Tyr15 makes a good place to start: an aromatic side chain on a helical face of the target that otherwise offers mostly small residues (Thr12, Thr13, Ala16) and charged ones (Lys20, Glu23, Lys29, Glu52). Nearby loops add Lys3, Glu10 and Arg54. What should a binder put against such a surface? The target is a DUF2200 domain-containing protein from Erysipelotrichaceae, and the binder is a nanobody, whose three loops, CDR1 to CDR3, do most of the touching. Structures and binding effects alike are presumably reasonable guesses from a structure prediction model; none is a measurement.

Target sequence: MSKLNTMTTEFTTYYAHVLKEAEDRNHTKEQVDTIIMWLTGYDEKALNQMIESRIDMEHFIKEAPAIHPNASMIQGRVNGEVVQDMQESTLKTIRQLEVLLEQLNKDEPLSTILRK

Starting nanobody, the first reference: QVQLVESGGRLVQTGGSLRLSCAASGDTSSIVIYGWFRQAPGKEREFVAAIIVSGDYTYYADSVAGRFTISRDNAKNTVALQMNSLKPEDTAIYYCAAFDYRGSGSGYDYWGQGTQVTVSS

Backbone model:
Amino acid sequence: MSKLNTMTTEFTTYYAHVLKEAEDRNHTKEQVDTIIMWLTGYDEKALNQMIESRIDMEHFIKEAPAIHPNASMIQGRVNGEVVQDMQESTLKTIRQLEVLLEQLNKDEPLSTILRK
Amino acid sequence: QVQLVESGGRLVQTGGSLRLSCAASGDTSSIVIYGWFRQAPGKEREFVAAIIVSGDYTYYADSVAGRFTISRDNAKNTVALQMNSLKPEDTAIYYCAAFDYRGSGSGYDYWGQGTQVTVSS
Repeated sequence: MSKLNTMTTEFTTYYAHVLKEAEDRNHTKEQVDTIIMWLTGYDEKALNQMIESRIDMEHFIKEAPAIHPNASMIQGRVNGEVVQDMQESTLKTIRQLEVLLEQLNKDEPLSTILRK
Repeated sequence: QVQLVESGGRLVQTGGSLRLSCAASGDTSSIVIYGWFRQAPGKEREFVAAIIVSGDYTYYADSVAGRFTISRDNAKNTVALQMNSLKPEDTAIYYCAAFDYRGSGSGYDYWGQGTQVTVSS
């Protein structure tokens, strides 16, 4: 379990970990950013501003412009929790993001990751 | 384990510039952020600047934004802090720190012993 899975973790610290893990598997910053922007509705400029801030994960999710309506299609298990069975919450959205990023780290294409 | 050694701290006059360096050694493979913190006498340690290992994103405390620049040299495994337009309020011991994503705590996992910066009027 990663120490970066809490609501109080700074978003930038979480992003740094996520980006490192993706790049170690020959994936790109652009792929990571696409996933985050798809889920949260941040555009590239807003995402970069959040990367350079000190807000925590809770505030990063709560201030998201628009959680994608197809987030409800995300299924998976994180830390023993079945994500689709969780009550709607900031924590559920964080777990949904983790499911998508794990798919990238398993080499799934963006066309599969971004629910249609 | 990671070891961090700061250098470059000295006495400078108000308005001056100074460059700090931090040499990282050991197994740095899981380090995702390097940061600079500072502590003035009688005050709590405060965040100054950080650089993300991947992507070279940087962020700064409001008090130093626009005056300080953090950078990394991958070939030398060093992190630098360029400090311009120094003020007496910048007087502190400056610490280099490293965030290990596999660490067990909530904060930075490795710390240097610090380097003293003194800004005189």

Residues are numbered sequentially along each chain, not by an antibody scheme. In the starting model, CDR1 lies over Thr13, Ala16 and Lys20, CDR2 runs from Thr12 across to Lys29 and Glu52, and CDR3 sits near Lys3. Each design below changes the reference as it then stands.

Problem: Hypothetically, would valine 32 to tyrosine, in CDR1, make this binder worse at binding the target or better?

Solution: Worse, and by a wide margin, the model predicts. In the reference, Val32 packs against the target's Ala16 and Lys20. With tyrosine there, the model finds no placement it trusts, so there are no new contacts to read. A likely reason is size: a large ring replaces a compact side chain. The reference stands.

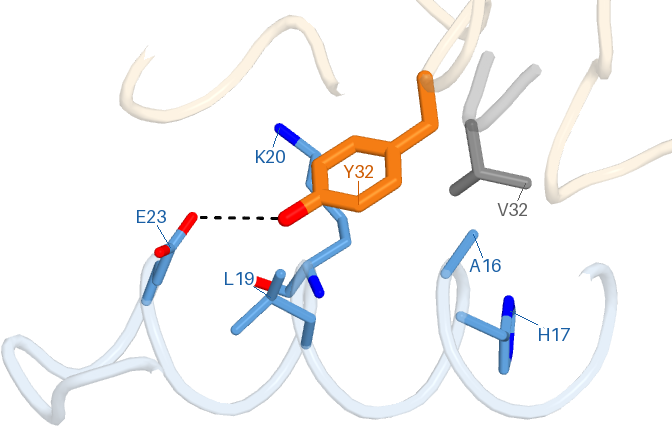
Valine 32 to tyrosine in the binder (old side chain gray, new one orange), with the target's Ala16, His17, Leu19, Lys20 and Glu23 in blue. In every panel, a dashed line is a polar contact in that particular model; only those that persist from model to model count as bonds in the text.

Problem: Assume threonine 58 to serine, in CDR2, were introduced. Is binding to the target predicted to drop?

Solution: No, it is predicted to stay about level. Thr58 only grazes the target's Glu52, and Ser58 makes no lasting contact at all. The backbone of Gly107, over in CDR3, also loses its hydrogen bond to Lys3. The mutation is mild, one small hydroxyl residue for another, at a spot that seems to carry little of the interface. The reference is kept.

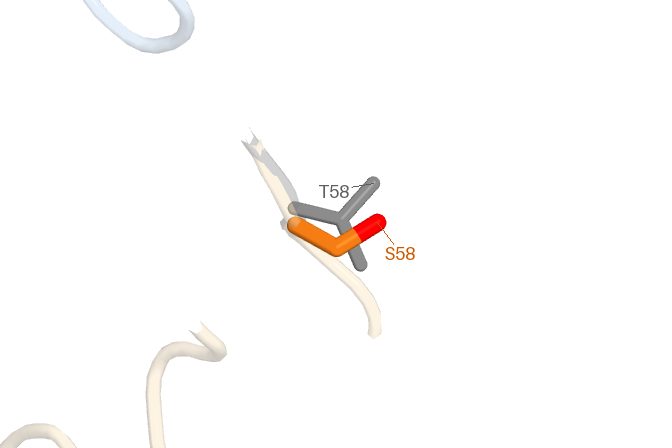
Threonine 58 to serine in the binder; no target residue lies close enough to be drawn.

Problem: Does tyrosine 59 to asparagine, also in CDR2, leave binding intact?

Solution: No, it is predicted to impair binding severely. Tyr59 packs on the target's Thr12 and Arg54. Asn59 leaves the model without a dependable pose. Asparagine is much shorter and has no ring, so it probably cannot cover the same ground. The reference does not change.

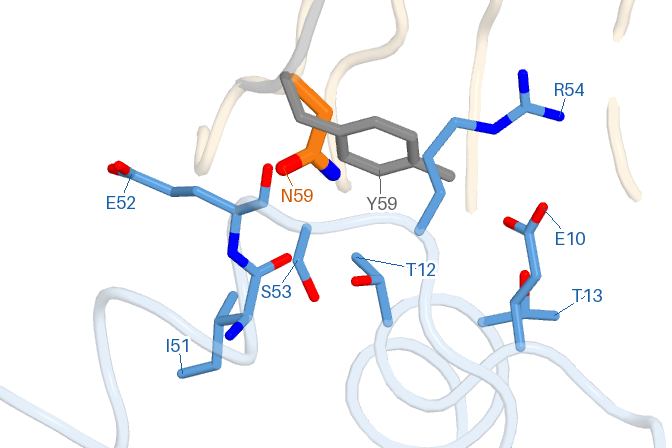
Tyrosine 59 to asparagine, the variant laid onto the earlier design's pose, with the target's Glu10, Thr12, Thr13, Ile51, Glu52, Ser53 and Arg54.

Problem: How should the glycine 55 to tryptophan variant, in CDR2, be ranked against the reference in binding the target?

Solution: Far below the reference, by prediction. Gly55 has no lasting contact with the target, so nothing obvious is given up. Yet with tryptophan the complex is no longer placed with confidence. The largest of all side chains may simply be too bulky here, though the contacts cannot confirm it. The reference remains.

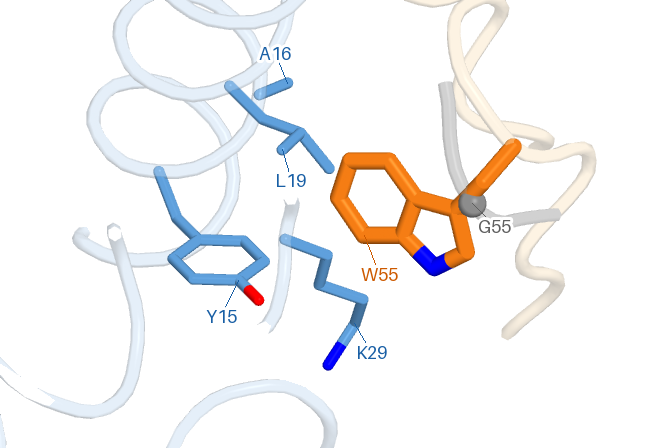
Glycine 55 to tryptophan in the binder, with the target's Tyr15, Ala16, Leu19 and Lys29.

Problem: Hypothetically, would tyrosine 57 to arginine, in CDR2, make this binder worse at binding the target or better?

Solution: Much worse, according to the model. Tyr57 is one of the busiest residues in the reference: it packs on the target's Tyr15, Lys29, Ile51 and Glu52, and hydrogen-bonds to Lys29 and Asn48. Arg57 yields no pose worth trusting. Arginine lacks the aromatic ring and brings a positive charge close to Lys29, which plausibly repels it. The tyrosine stays in the reference.

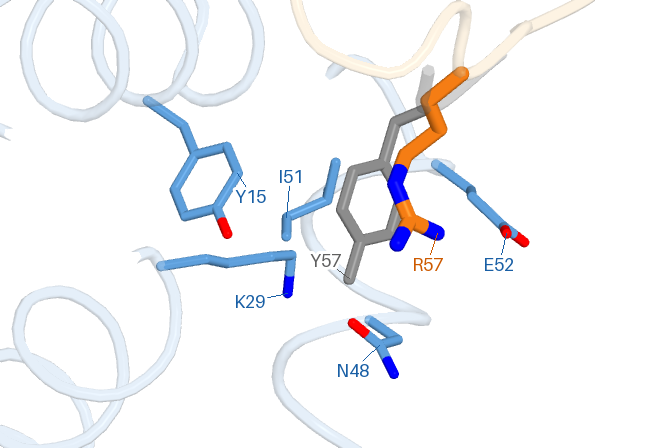
Tyrosine 57 to arginine in the binder, with the target's Tyr15, Lys29, Asn48, Ile51 and Glu52.

Problem: Assume valine 32 to alanine, in CDR1, were introduced. Is binding to the target predicted to drop?

Solution: Yes, predicted to drop sharply. Val32 again starts out packed on the target's Ala16 and Lys20, and again the variant has no reliable pose. Alanine is apolar like valine but smaller, so lost contact area is the likely cost. Set beside the tyrosine variant, this suggests that the position is sensitive to size in both directions. The reference holds.

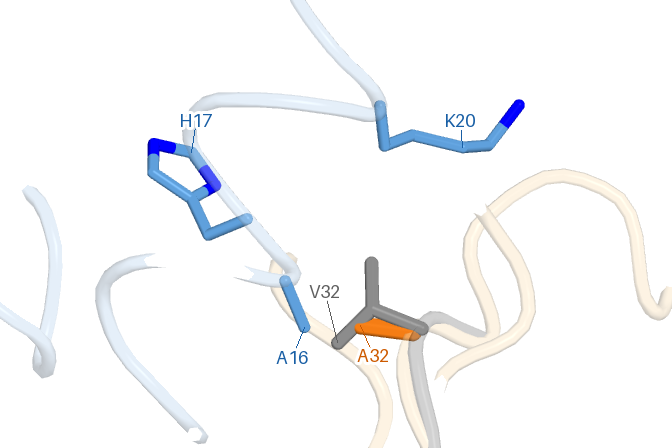
Valine 32 to alanine, the variant laid onto the earlier design's pose, with the target's Ala16, His17 and Lys20.

Problem: Does aspartate 100 to arginine, in CDR3, leave binding intact?

Solution: No, it is expected to impair binding badly. The backbone of Asp100 hydrogen-bonds to the target's Lys3; with Arg100 the model commits to no pose. The mutation swaps a negative charge for a positive one near a lysine, and repulsion is a fair guess. The listed bond comes from the backbone, however, so the side chain's own role is not shown directly. The reference is unchanged.

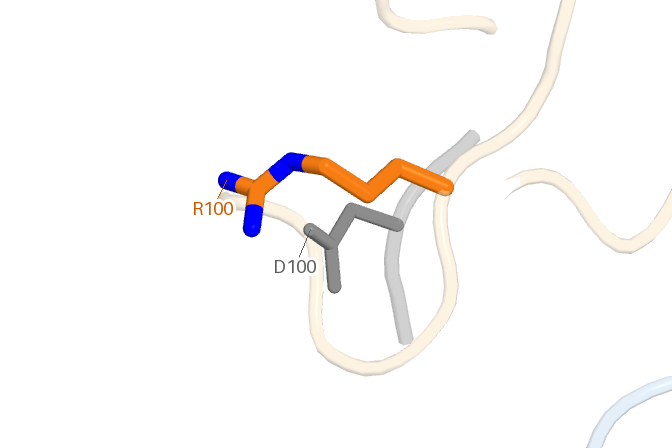
Aspartate 100 to arginine in the binder; no target residue lies close enough to be drawn.

Problem: How should the phenylalanine 99 to aspartate variant, in CDR3, be ranked against the reference in binding the target?

Solution: Far above the reference, by prediction. Phe99 packs on the target's Lys3, Leu4 and Thr13. Asp99 keeps the packing on Thr13, adds a hydrogen bond to it, and forms a salt bridge with Arg54. There are costs: Asp99 sits near Glu10, a like charge, and the backbone of Gly107 loses its hydrogen bond to Lys3. The attraction to Arg54 probably outweighs them. Asp99 is carried forward in the new reference.

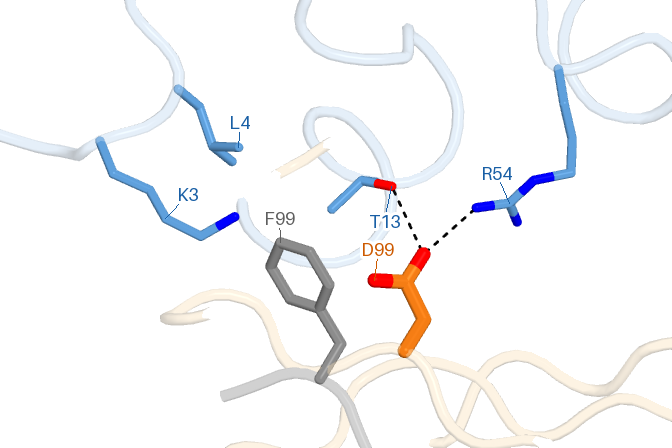
Phenylalanine 99 to aspartate in the binder, with the target's Lys3, Leu4, Thr13 and Arg54.

Problem: Hypothetically, would glycine 55 to phenylalanine, in CDR2, make this binder worse at binding the target or better?

Solution: Better, the model predicts. Gly55 hardly meets the target, only brushing Glu23. Phe55 packs on Tyr15, Leu19 and Ile51, an aromatic and two apolar residues that suit a ring. The whole pose shifts as well: the binder's Tyr101 gains a hydrogen bond to Asp24, while Tyr57 lets go of Lys29 and Tyr59 of Glu52. Tryptophan fared badly at this position, though on an earlier reference, so being aromatic is not enough by itself. Phe55 joins Asp99 in the reference.

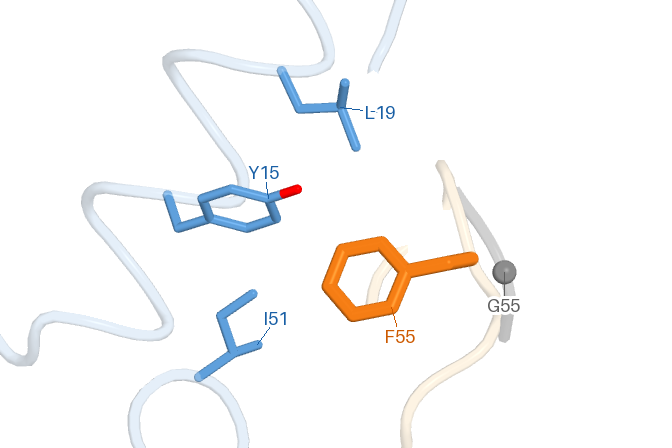
Glycine 55 to phenylalanine, the old binder laid onto the new pose, with the target's Tyr15, Leu19 and Ile51.

Problem: Assume isoleucine 33 to glutamate, in CDR1, were introduced. Is binding to the target predicted to drop?

Solution: Yes, and steeply. Ile33 packs on the target's Thr13 and Ala16; Glu33 keeps no stable contact. Elsewhere Phe55 picks up Ala16, but Asp99 loses its packing on His17. A charged side chain is poorly suited to a place where an apolar one lay against small residues. The reference keeps its isoleucine.

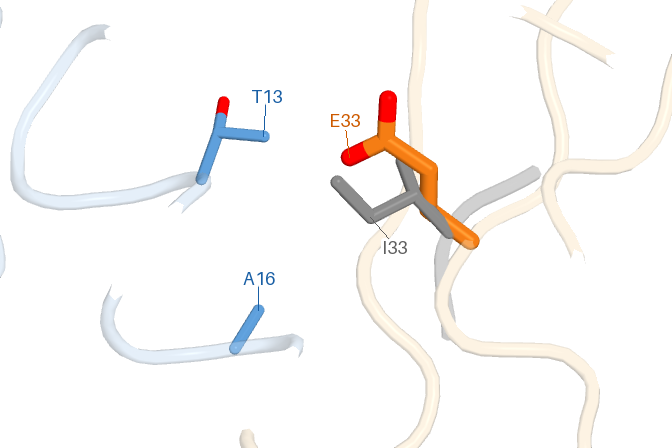
Isoleucine 33 to glutamate in the binder, with the target's Thr13 and Ala16.

Problem: Does isoleucine 33 to valine, a far gentler mutation, leave binding intact?

Solution: No, it is predicted to impair binding heavily. Where Ile33 packs on the target's Thr13 and Ala16, Val33 just skims Ala16. Valine is apolar too, but slightly smaller, so the position seems to need isoleucine's full bulk as well as its greasy character. So large a penalty for so small a trim is still surprising. The reference is retained.

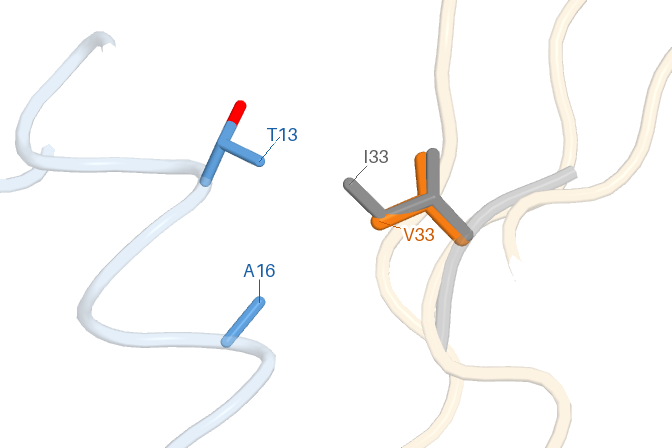
Isoleucine 33 to valine in the binder, with the target's Thr13 and Ala16.

Problem: How should the phenylalanine 55 to valine variant, in CDR2, be ranked against the reference in binding the target?

Solution: Far below it, on the model's reckoning. Phe55 packs on the target's Tyr15, Leu19 and Ile51; Val55 holds Leu19, touches Lys29 instead, and gives up the other two. Around it, Ile52 gains Thr12 and Tyr57 regains Lys29, but Ser54 loses both Leu19 and its hydrogen bond to Glu23, and Tyr57 loses Glu52. The smaller side chain, with no ring, probably covers too little. Phe55 stays.

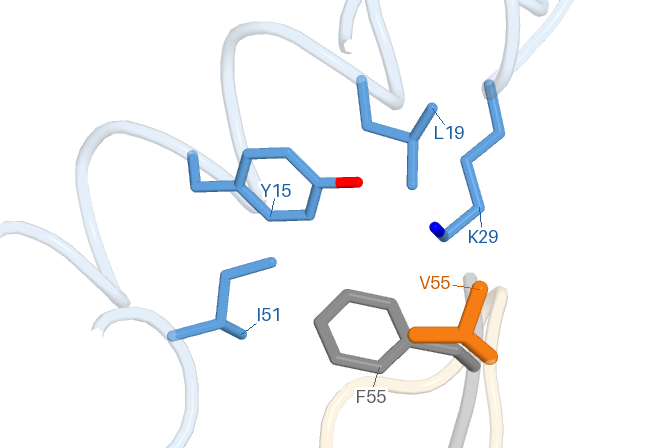
Phenylalanine 55 to valine in the binder, with the target's Tyr15, Leu19, Lys29 and Ile51.

Problem: Hypothetically, would serine 54 to isoleucine, in CDR2, make this binder worse at binding the target or better?

Solution: Worse, by prediction, though not drastically. Ser54 packs on the target's Leu19 and hydrogen-bonds to Glu23. Ile54 packs on more residues, Ala16, Leu19 and Lys20, but loses that bond. More packing is evidently no guarantee; the bulk of isoleucine may sit awkwardly here. The reference is left as it was.

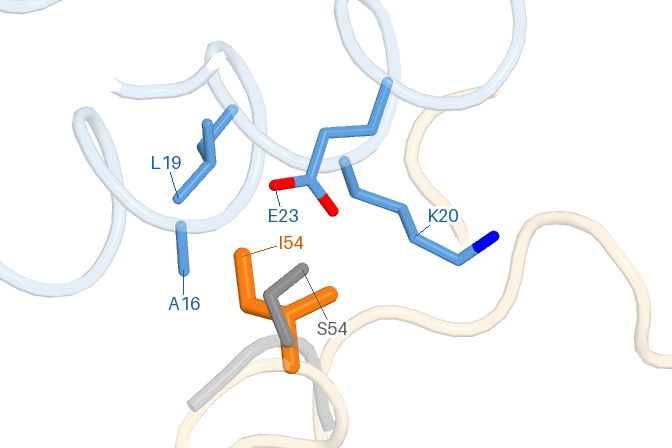
Serine 54 to isoleucine in the binder, with the target's Ala16, Leu19, Lys20 and Glu23.

Problem: Assume tyrosine 59 to arginine, in CDR2, were introduced. Is binding to the target predicted to drop?

Solution: No, predicted to stay roughly level. Tyr59 now packs on the target's Arg54. Arg59 still does, while adding a salt bridge with Glu10 and hydrogen bonds to Thr12 and to the backbone of Ser53. Against that, it places a like charge beside Arg54, and Ser54 of the binder loses its hydrogen bond to Glu23. Gains and costs seem to cancel. Arginine is long enough to reach, as asparagine may not have been. Tyr59 remains in the reference.

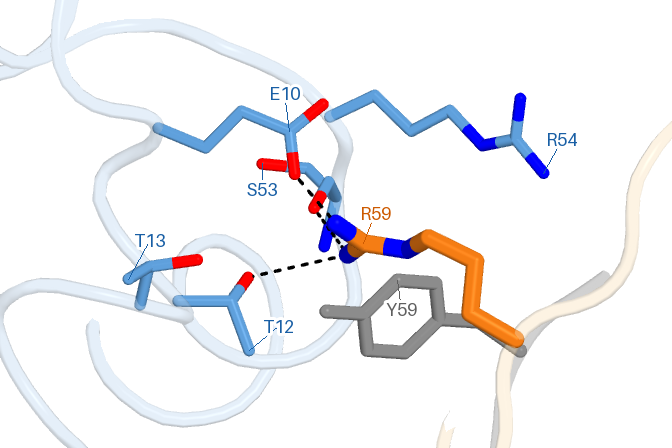
Tyrosine 59 to arginine in the binder, with the target's Glu10, Thr12, Thr13, Ser53 and Arg54.

Problem: Does aspartate 100 to leucine, in CDR3, leave binding intact?

Solution: No, the model expects a large loss. The backbone hydrogen bond from Asp100 to the target's Lys3 disappears, and Leu100 merely skirts His17. Farther off, Ser54 loses its hydrogen bond to Glu23 and Asp99 its packing on His17. Like arginine before it, leucine removes the negative charge, which may be what matters near Lys3. The reference keeps Asp100.

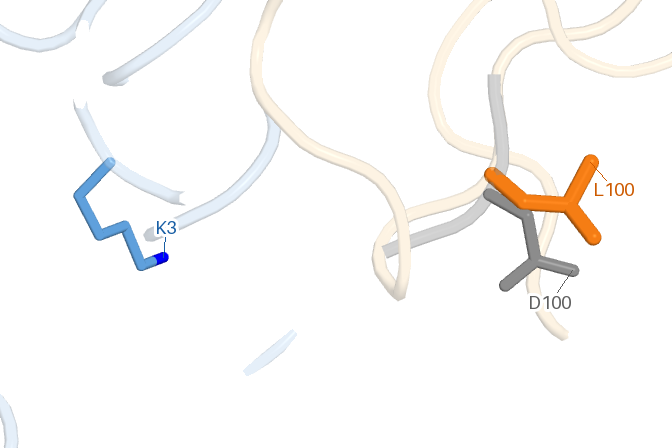
Aspartate 100 to leucine in the binder, with the target's Lys3.

Problem: How should the valine 32 to asparagine variant, in CDR1, be ranked against the reference in binding the target?

Solution: Far below the reference, by prediction. Val32 now packs on the target's Ala16, His17 and Lys20, and Asn32 gives no pose the model stands behind. Asparagine is close to valine in size but polar, so here the likely fault is polarity. The valine is kept.

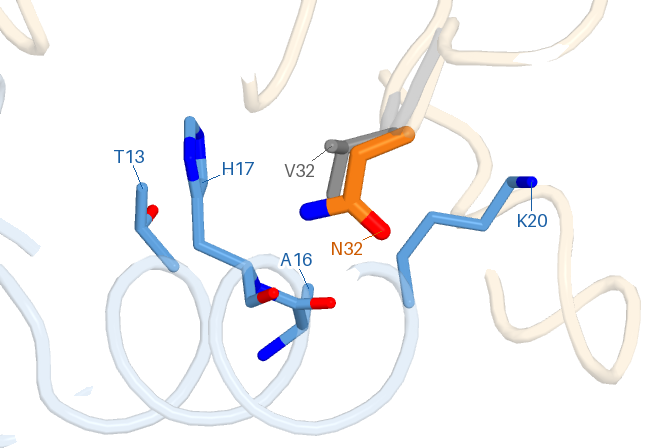
Valine 32 to asparagine, the variant laid onto the earlier design's pose, with the target's Thr13, Ala16, His17 and Lys20.

Problem: Hypothetically, would serine 54 to alanine, in CDR2, make this binder worse at binding the target or better?

Solution: Better, the model predicts. Ser54 gives up its hydrogen bond to the target's Glu23, yet Ala54 packs on Leu19, Lys20 and Glu23. The pose shifts, and the backbone of Phe55 now bonds to Glu23. Ile33 trades Thr13 for Thr12, Ile52 gains Tyr15, and Ser29 and Val32 lose contacts with Lys20. A small apolar side chain seems to fit where isoleucine did not, though the shift makes the cause hard to pin down. Ala54 enters the reference, alongside Asp99 and Phe55.

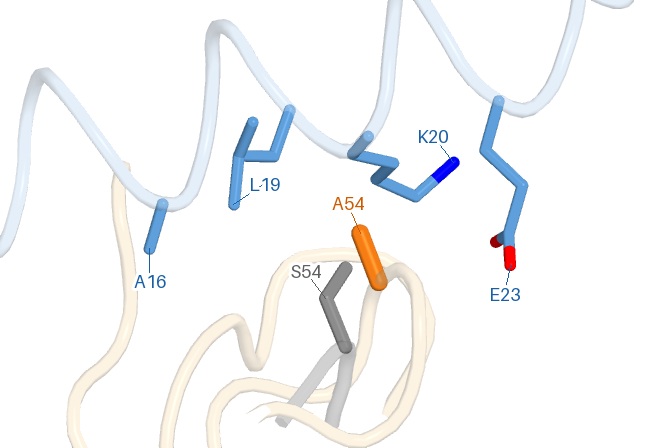
Serine 54 to alanine in the binder, with the target's Ala16, Leu19, Lys20 and Glu23.

Problem: Assume phenylalanine 55 to glycine, in CDR2, were introduced. Is binding to the target predicted to drop?

Solution: Yes, predicted to drop plainly. Phe55 packs on the target's Leu19, Glu23, Thr28 and Lys29, and its backbone bonds to Glu23. Gly55 keeps the backbone bond but loses all the packing. Tyr57 gains Leu19 and Tyr59 gains Ile51, which apparently falls short of making up for the missing ring. The reference survives.

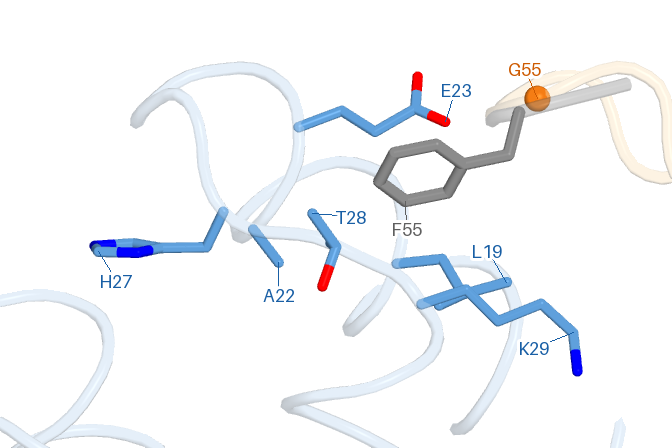
Phenylalanine 55 to glycine in the binder, with the target's Leu19, Ala22, Glu23, His27, Thr28 and Lys29.

The best design is therefore the start with three mutations: phenylalanine 99 to aspartate, glycine 55 to phenylalanine and serine 54 to alanine. It is predicted to bind far better than the start, in a pose the model holds with confidence.

Final nanobody: QVQLVESGGRLVQTGGSLRLSCAASGDTSSIVIYGWFRQAPGKEREFVAAIIVAFDYTYYADSVAGRFTISRDNAKNTVALQMNSLKPEDTAIYYCAADDYRGSGSGYDYWGQGTQVTVSS

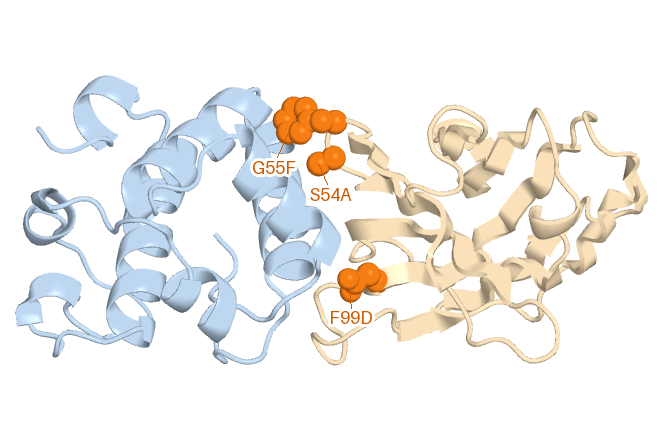
The whole final complex, target pale blue and binder pale orange, with the side chains that differ from the start shown as orange spheres.

What, then, does this target want from a binder, as far as the predictions go? Over Ala16 and its neighbors they favor compact, apolar side chains in CDR1: valine at 32, where larger, smaller and polar replacements all fail, and isoleucine at 33, where even valine falls short. In CDR2 they favor a phenylalanine at 55, which in the final model lies over Leu19, Glu23, Thr28 and Lys29; glycine and valine do less well, and tryptophan failed on the starting design. Beside it, position 54 favors small alanine over serine, and serine over isoleucine. Tyrosine suits 57, where arginine fails. Position 59 accepts tyrosine or arginine but not short asparagine, while 58 tolerates serine.

In CDR3, an aspartate at 99 is favored for its salt bridge with Arg54 and its contacts with Thr13, despite Glu10 nearby. Aspartate is also favored at 100, since arginine and leucine both cost dearly, but the reason is less certain: its backbone bond to Lys3 is absent from the final model's contacts.

What is best avoided is charge or polarity against the small helical residues under CDR1, positive charge near Lys29 at position 57, and bulk added for its own sake.